The site on this target, an Activator of Hsp90 ATPase homologue 1/2-like C-terminal domain-containing protein, posed a problem of mixed chemistry. A largely nonpolar helix lay beside aromatic and methionine side chains, with lysines and arginine around the edges. A nanobody had to cover the oily surface without stranding polar groups away from water.

Target sequence: MSRTIQHTFFIPQPPEVVWEYLTDSELLSQWLMKNSFKPKLGYEFQFHTKPMPKVGFDGIVYCKVIELNKPHKLSYTWVGGMPGKKPNLDSVVTWTLKAIEGGTELYLEHAGFRGVKNLIGYLAMNSGWKKIGKRIQELIENQSHGNSAT

Starting nanobody: QVQLQESGGGLVMTGGSLRLSCAVSGRTFSIYIMAWFRQAPGKEREFVSGMVWDDGDTYSADSVKDRFTISRDKTKNTVYLQMNSLKPEDTAVYYCAAVKKLSPSESLFYPGADYWGQGTQVTVSS

Modelled complex:
Amino acid sequence: MSRTIQHTFFIPQPPEVVWEYLTDSELLSQWLMKNSFKPKLGYEFQFHTKPMPKVGFDGIVYCKVIELNKPHKLSYTWVGGMPGKKPNLDSVVTWTLKAIEGGTELYLEHAGFRGVKNLIGYLAMNSGWKKIGKRIQELIENQSHGNSAT
Amino acid sequence: QVQLQESGGGLVMTGGSLRLSCAVSGRTFSIYIMAWFRQAPGKEREFVSGMVWDDGDTYSADSVKDRFTISRDKTKNTVYLQMNSLKPEDTAVYYCAAVKKLSPSESLFYPGADYWGQGTQVTVSS
Repeated sequence: MSRTIQHTFFIPQPPEVVWEYLTDSELLSQWLMKNSFKPKLGYEFQFHTKPMPKVGFDGIVYCKVIELNKPHKLSYTWVGGMPGKKPNLDSVVTWTLKAIEGGTELYLEHAGFRGVKNLIGYLAMNSGWKKIGKRIQELIENQSHGNSAT
Repeated sequence: QVQLQESGGGLVMTGGSLRLSCAVSGRTFSIYIMAWFRQAPGKEREFVSGMVWDDGDTYSADSVKDRFTISRDKTKNTVYLQMNSLKPEDTAVYYCAAVKKLSPSESLFYPGADYWGQGTQVTVSS
């Protein structure tokens, strides 16, 4: 059975503003992770976090931009494991931005997980993404209050 | 150091109920997730049900989600597994497990359990 992590966040800014926080490497690093992202279809990049050797994770998430439709949709692969071995996690992260009254509906989907007997990791990732979404909401709210550029 | 101790196992007839408990003790309580696993003879240990400790979000394996419920009592540092409508296939040693706190970014890769209990036997007879 496939599993999908899904969250929706409201951000009181237009999609064009929210898009910058998803696609500027420095802004992205402030709420998600240190990264080498560039907004180019097919571009391979990395996120970096603490290694977790007990689950076969070297602390690097290998990504490839597979969909880029500014300012509406961004998707990239989410692949982790140890160098030279089959990845322990092979999945896709998709962000979708919908303009709504008063701001943006930011939708996260993390999918492509294979069926596993042990779902403790799914629960951890689902909760982690929820907290990450709160961070981008707070970051944009705090930084954008004085922004009146048109 | 965190220690986990399961209790409440035993023999029960098909269709019966049991409630398992997992007491958490130790010097510092900083648990992210509490979970139940089980291992039947000749099988791999498998996830049963889990809970994010602070907010109470839960997830259960499809095979048990209509019959088993995880819950907690934060004042007693205890997690429970209520098992209803038990079947012979539920016969297993049940283990409590815990994941210690991680940053949100660390949780975005598949973390494993840091602590395990000794297990409690559940036997469902026909």

Numbering runs sequentially along each chain rather than following an antibody scheme, and substitutions always refer to the binder. All structures and binding outcomes here were computed from a model of the interface, not measured. Each design was built on, and compared with, the best so far, called the working design.

## Design 1: position 111

P111V, in CDR3, was predicted to be advantageous and was carried forward. Valine rested against the target's Ala124, as proline had. Elsewhere, binder Tyr59 reached target Arg3, while binder Phe109 left target Met52. Valine may have kept the nonpolar contact while freeing the backbone from proline's ring.

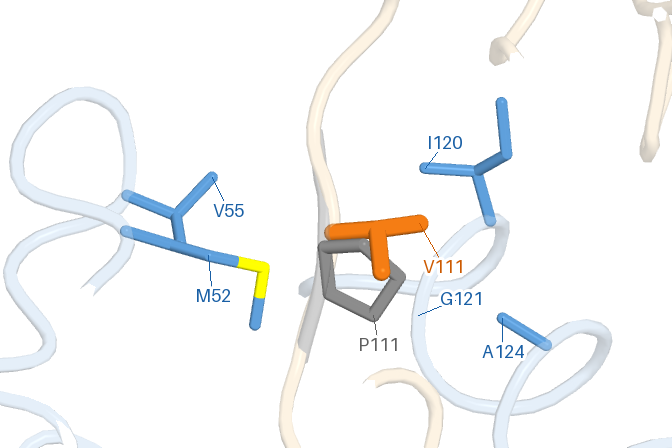
P111V near target Ile120, Gly121 and Ala124, with the old side chain gray, the new one orange and the target blue. The close-ups each come from a single predicted structure, whose polar contacts are dashed; the discussion ignores those that don't recur across predictions.

## Design 2: position 102

L102D in CDR3 greatly reduced predicted binding. Leucine and aspartate both only grazed the target's Met52, so the contacts did not explain the loss. The new negative charge may have disturbed the loop.

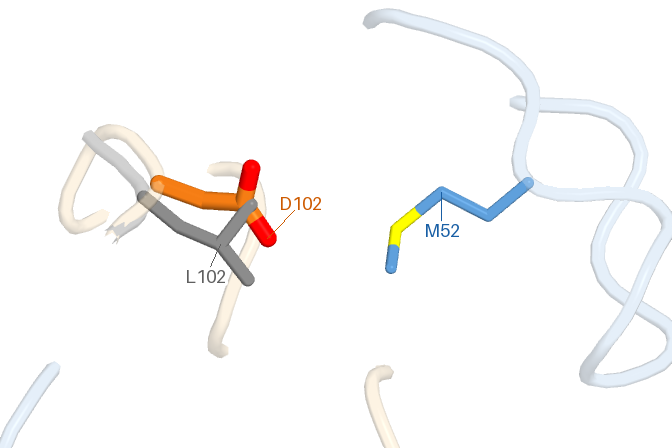
L102D beside target Met52.

## Design 3: positions 110 to 112

With Y110H, V111Q and G112W, the nanobody was predicted to bind more weakly. Tyr110 had lain against target Asn88, Leu89, Val116, Asn118, Gly121 and Met125, whereas histidine just brushed the last two. Gln111 traded contact with target Ala124 for a backbone hydrogen bond to Asn118, and Trp112 settled against target Val55. No single substitution could be blamed.

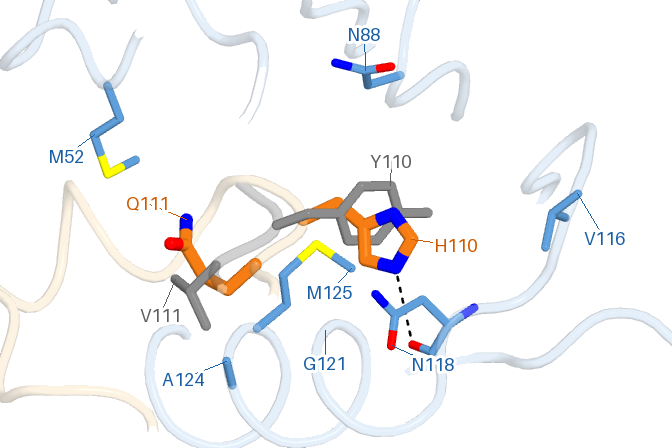
Y110H and V111Q among target Asn88, Asn118, Ala124 and Met125.

## Design 4: position 104

P104Y was predicted to be damaging. Proline in this part of CDR3 had sat against target Lys131 and Ile132. Tyrosine kept Ile132 but exchanged Lys131 for Arg135, and binder Val111 lost target Ala124. Proline's rigidity may have helped position the loop.

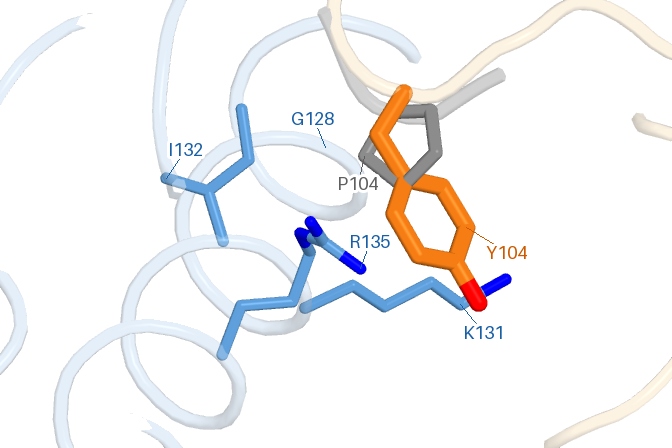
P104Y near target Lys131, Ile132 and Arg135.

## Design 5: positions 32, 53 and 111

Y32H, W53L and V111P together reduced predicted binding. In CDR1, Tyr32 had covered target Ala124 and Ser127 and hydrogen-bonded to the helix backbone; histidine offered only a hydrogen bond to Ser127. Neither residue at CDR2 position 53 engaged the target consistently. Proline still met target Ala124, but reversing the earlier gain probably contributed.

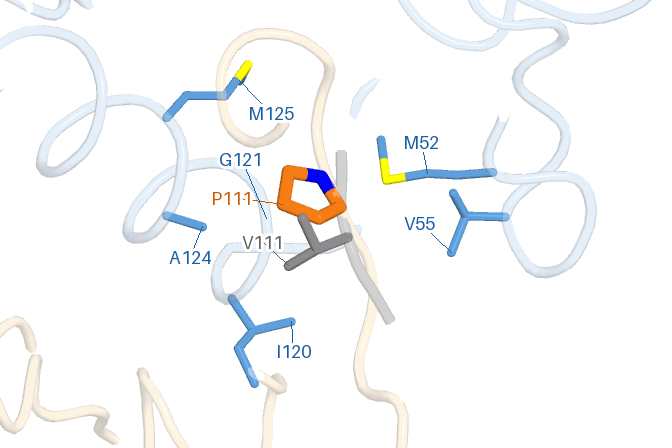
V111P near target Ile120, Ala124 and Met125.

## Design 6: positions 32, 58 and 114

The combination of Y32H, T58S and D114Y was predicted to bind more weakly. His32 touched target Ala124 and bonded to Ser127, but lacked tyrosine's bonds to the backbone. Ser58 in CDR2 and Tyr114 in CDR3 made only marginal contact. Binder Phe109 also shifted from target Gly80, Asn88 and Leu89 toward Thr49, so the cost may have been partly indirect.

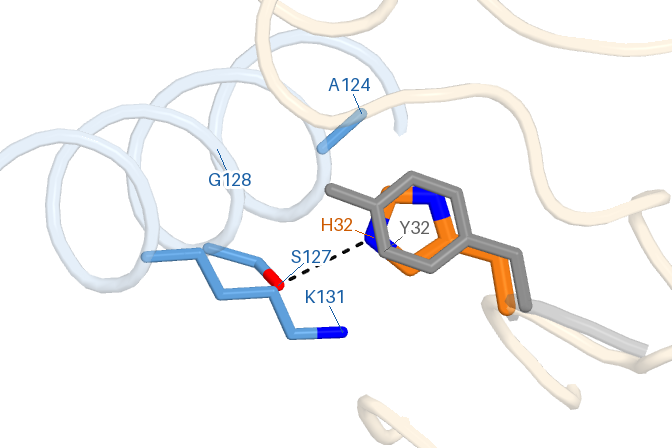
Y32H near target Ala124, Ser127 and Gly128.

## Design 7: positions 104, 108 and 111

Predicted binding fell sharply with P104G, L108Y and V111Q. Gly104 gave up proline's contacts, and Gln111 left target Ala124. Leu108 had nestled against target Trp78, Gly128 and Trp129, with a backbone hydrogen bond to Trp78; tyrosine kept only Gly128 and added Ile132. A looser loop and a bulkier side chain may both have spoiled the fit.

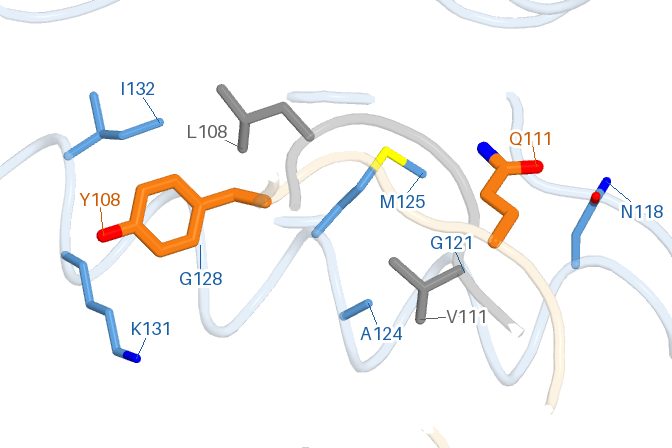
L108Y and V111Q near target Asn118, Ala124, Gly128 and Ile132.

## Design 8: position 105

S105L was predicted to be tolerated, with no clear gain, and was not kept. Like serine, leucine touched the target's Met33. Nearby in CDR3, Ser107 gained a backbone hydrogen bond to target Met125, while Leu108 lost its hold on target Trp78. These shifts may have cancelled out.

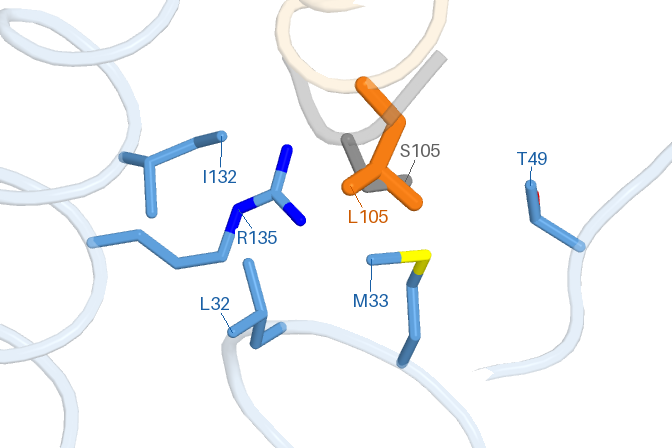
S105L near target Leu32, Met33, Thr49 and Ile132.

## Design 9: positions 32, 52 and 111

Y32N, V52T and V111P were predicted to be very damaging. Asn32 only skimmed target Ser127 and Lys131, losing the ring's coverage of the helix. In CDR2, Thr52 kept target Leu123 but lost Ser127, while Pro111 stayed against Ala124. Smaller or more polar side chains plausibly suited this helix face poorly.

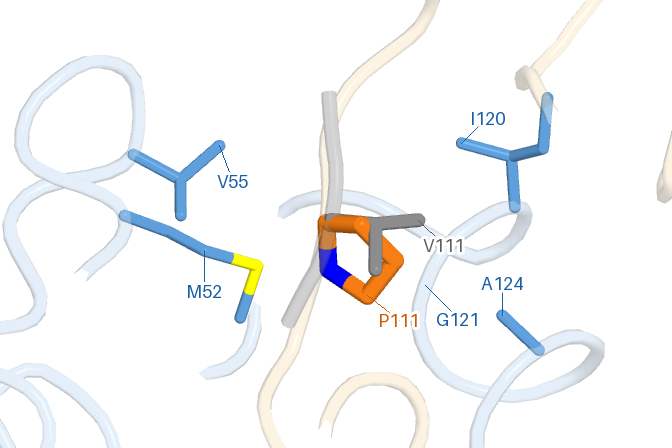
V111P near target Ile120, Gly121 and Ala124.

## Design 10: positions 32, 52 and 102

With Y32A, V52T and L102D, predicted binding was much reduced. Ala32 and Asp102 made no lasting contact, and Thr52 again retained only target Leu123. Since L102D had been very damaging alone, the result said little about the other two.

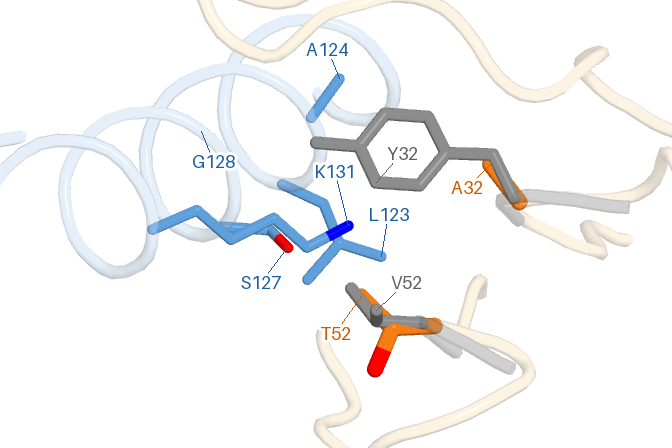
Y32A and V52T near target Leu123, Ala124 and Ser127.

## Design 11: positions 58, 105 and 110

T58S, S105I and Y110G improved predicted binding, and this became the working design. Where Ser105 had touched only target Met33, isoleucine also reached Leu32, Thr49 and Ile132, a mostly nonpolar patch suited to its branched side chain. Gly110 surrendered tyrosine's broad contacts, showing that they were dispensable in this combination. Ser58, like threonine, hardly met target Leu123. Better filling at 105 and a more flexible loop were both plausible causes, but neither was isolated.

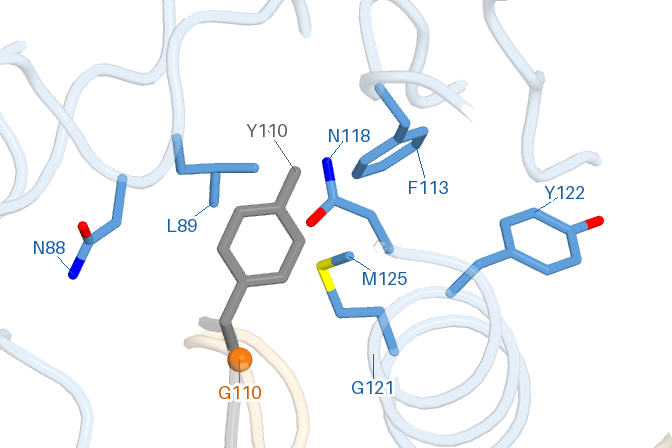
Y110G near target Asn88, Leu89, Asn118 and Met125.

## Design 12: position 102

L102K left predicted binding essentially unchanged and was not adopted. Neither leucine nor lysine held a contact with the target. The earlier trouble with aspartate may therefore have reflected its negative charge or shape, although the surrounding loop had changed since.

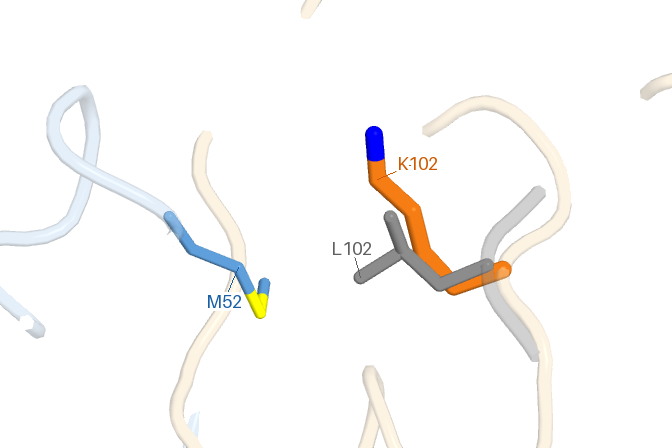
L102K with target Met52.

## Design 13: positions 32, 105 and 111

A nanobody carrying Y32H, I105L and V111I was predicted to bind more weakly. His32 kept only the hydrogen bond to target Ser127. Ile111 retained target Ala124, exchanging Ile120 for a backbone hydrogen bond to Asn118. Leu105 touched Met33 alone, as in design 8, suggesting that shape mattered as well as hydrophobicity in reaching the target's wider patch.

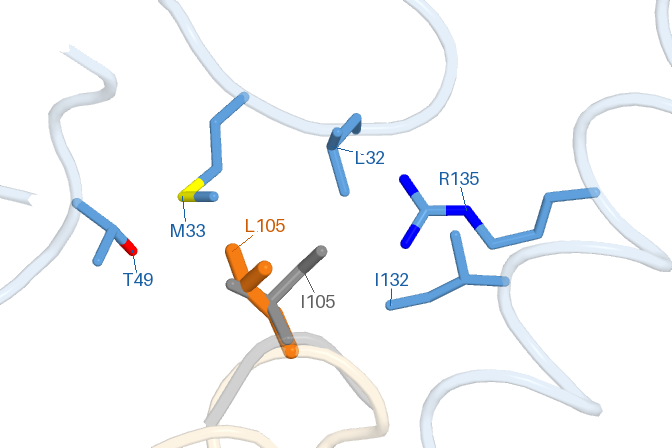
I105L near target Leu32, Met33, Thr49 and Ile132.

## Design 14: positions 52, 99 and 107

V52I, V99Y and S107D caused a large drop in predicted binding. Ile52 and CDR3's Tyr99 kept their respective target partners, Leu123 and Ile120. Asp107 preserved the backbone bond to target Met125 and swapped Ala124 for a salt bridge to Lys131. However, binder Phe37 lost target Ile120, and binder Asp57 lost its salt bridge to Lys130. The extra bulk may have pushed the nanobody out of position.

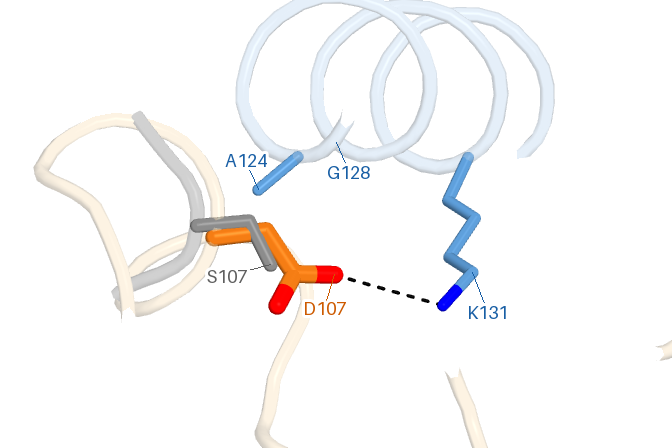
S107D near target Ala124, Gly128 and Lys131.

## Design 15: positions 32, 59 and 112

Y32F, Y59D and G112E were predicted to tighten binding, and all were carried forward. Phe32 still covered target Ala124 and Ser127 without tyrosine's hydrogen bonds, suggesting that the ring mattered more than the hydroxyl. In CDR2, Asp59 gave up target Leu119 and Tyr122 but turned a hydrogen bond with Arg3 into a salt bridge. Glu112 only brushed target Lys54 and Val55. Complementing the positive rim may have helped, though the credit could not be divided.

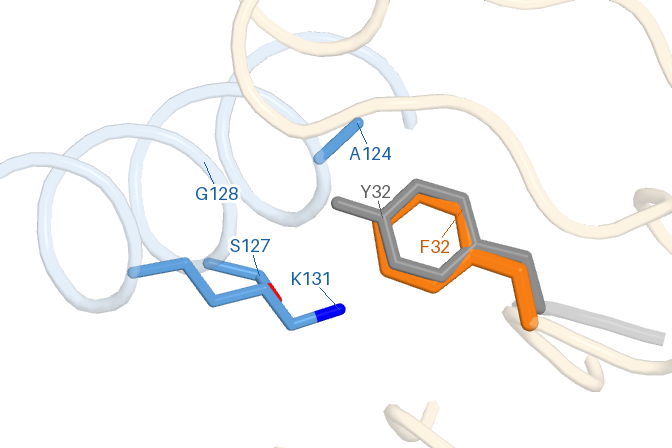
Y32F near target Ala124, Ser127 and Gly128.

## Design 16: positions 50, 108 and 109

G50W, L108Q and F109Y were predicted to be severely damaging, and the model could not place the nanobody reliably, so the new contacts were unknown. Leu108 had fitted against target Met125, Gly128, Trp129 and Ile132, and Phe109 among Met33, Met52, Phe57, Val61, Trp78 and Leu89. Polar groups could be costly in such oily surroundings. Tryptophan might also have clashed where CDR2's Gly50 had lain near target Leu123.

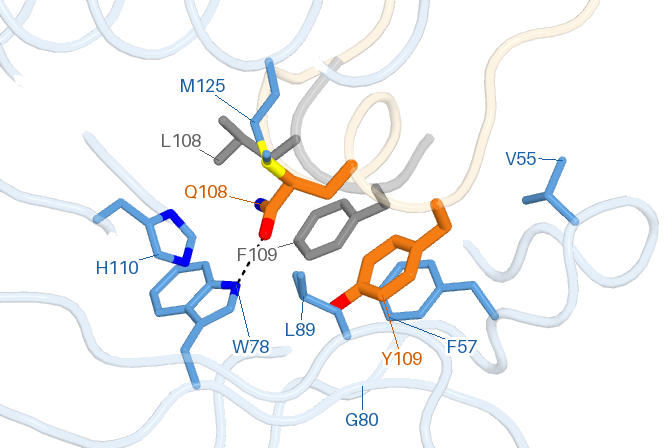
F109Y and L108Q near target Phe57, Trp78, Leu89 and Met125.

## Design 17: position 106

E106N was predicted to be tolerated but brought no advantage, so glutamate stayed. Both side chains leaned against the target's Met52, although binder Ile105 lost target Thr49. The charge at this CDR3 position appeared unnecessary.

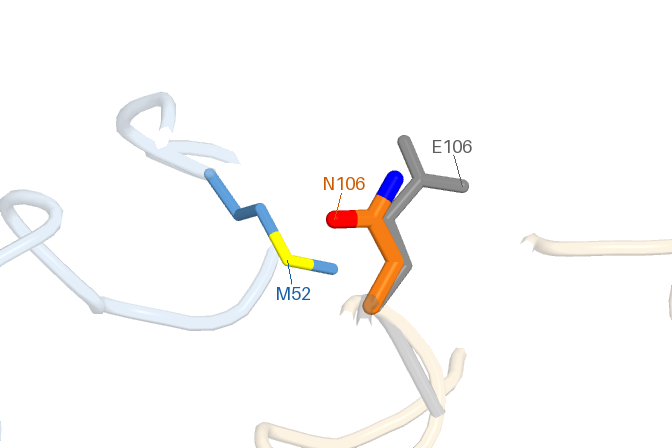
E106N beside target Met52.

## Design 18: positions 59, 109 and 111

Predicted binding was reduced by D59N, F109L and V111D. Asn59 replaced the salt bridge to target Arg3 with a hydrogen bond and touched Leu119, Tyr122 and Leu123. Leu109 kept only target Met52 and Phe57 from phenylalanine's pocket. Asp111 left target Ile120 and Ala124 for a salt bridge with Lys54, which apparently did not make up for the combined losses.

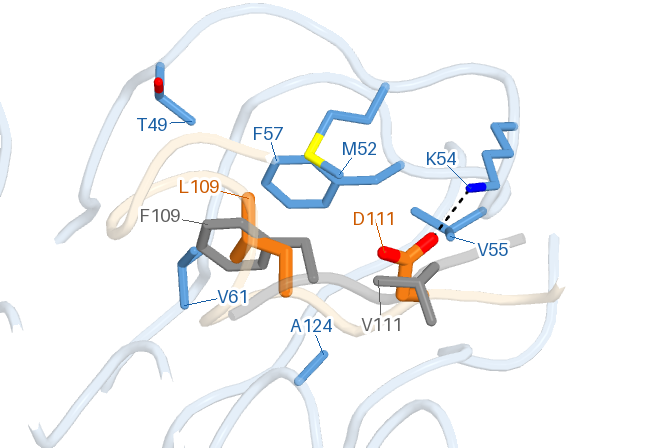
F109L and V111D near target Met52, Lys54, Phe57 and Ala124.

## What the predictions favored

Design 15 was the best overall, combining Y32F, T58S, Y59D, S105I, Y110G, P111V and G112E. It had a confidently modelled interface and was predicted to bind far more tightly than the starting nanobody.

Final nanobody: QVQLQESGGGLVMTGGSLRLSCAVSGRTFSIFIMAWFRQAPGKEREFVSGMVWDDGDSDSADSVKDRFTISRDKTKNTVYLQMNSLKPEDTAVYYCAAVKKLSPIESLFGVEADYWGQGTQVTVSS

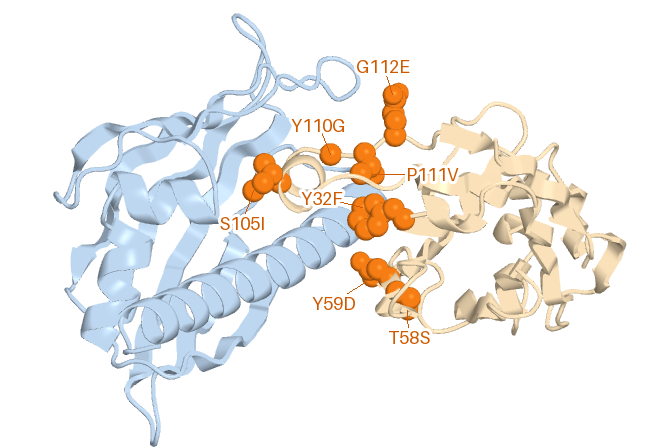
The final complex, with the target pale blue, the binder pale orange and side chains that differ from the start as orange spheres.

The predictions favored a nonpolar CDR3 core: Pro104 against target Lys131 and Ile132, Ile105 on the patch around Met33, Leu108 beside Trp129, and Phe109 in the pocket lined by Phe57 and Trp78. Along the target helix, they favored a tyrosine or phenylalanine ring at binder position 32 and compact valines at 52 and 111. Binder Ile33, Phe37 and Phe47 also covered that helix but were never varied. At the rim, binder Asp55 and Asp57 paired with target Lys130, and Asp59 and Asp62 with Arg3.

The clearest things to avoid were aspartate at binder position 102 and tyrosine at 104, each predicted to be damaging alone. Combined substitutions also argued, less directly, against small or polar residues at 32, polar groups at 108, 109 and 111, and added bulk at 50, 52, 99 and 108. Overall, the predictions favored closely fitting nonpolar side chains in the center, with acidic ones at the edge where they cost none of that core packing.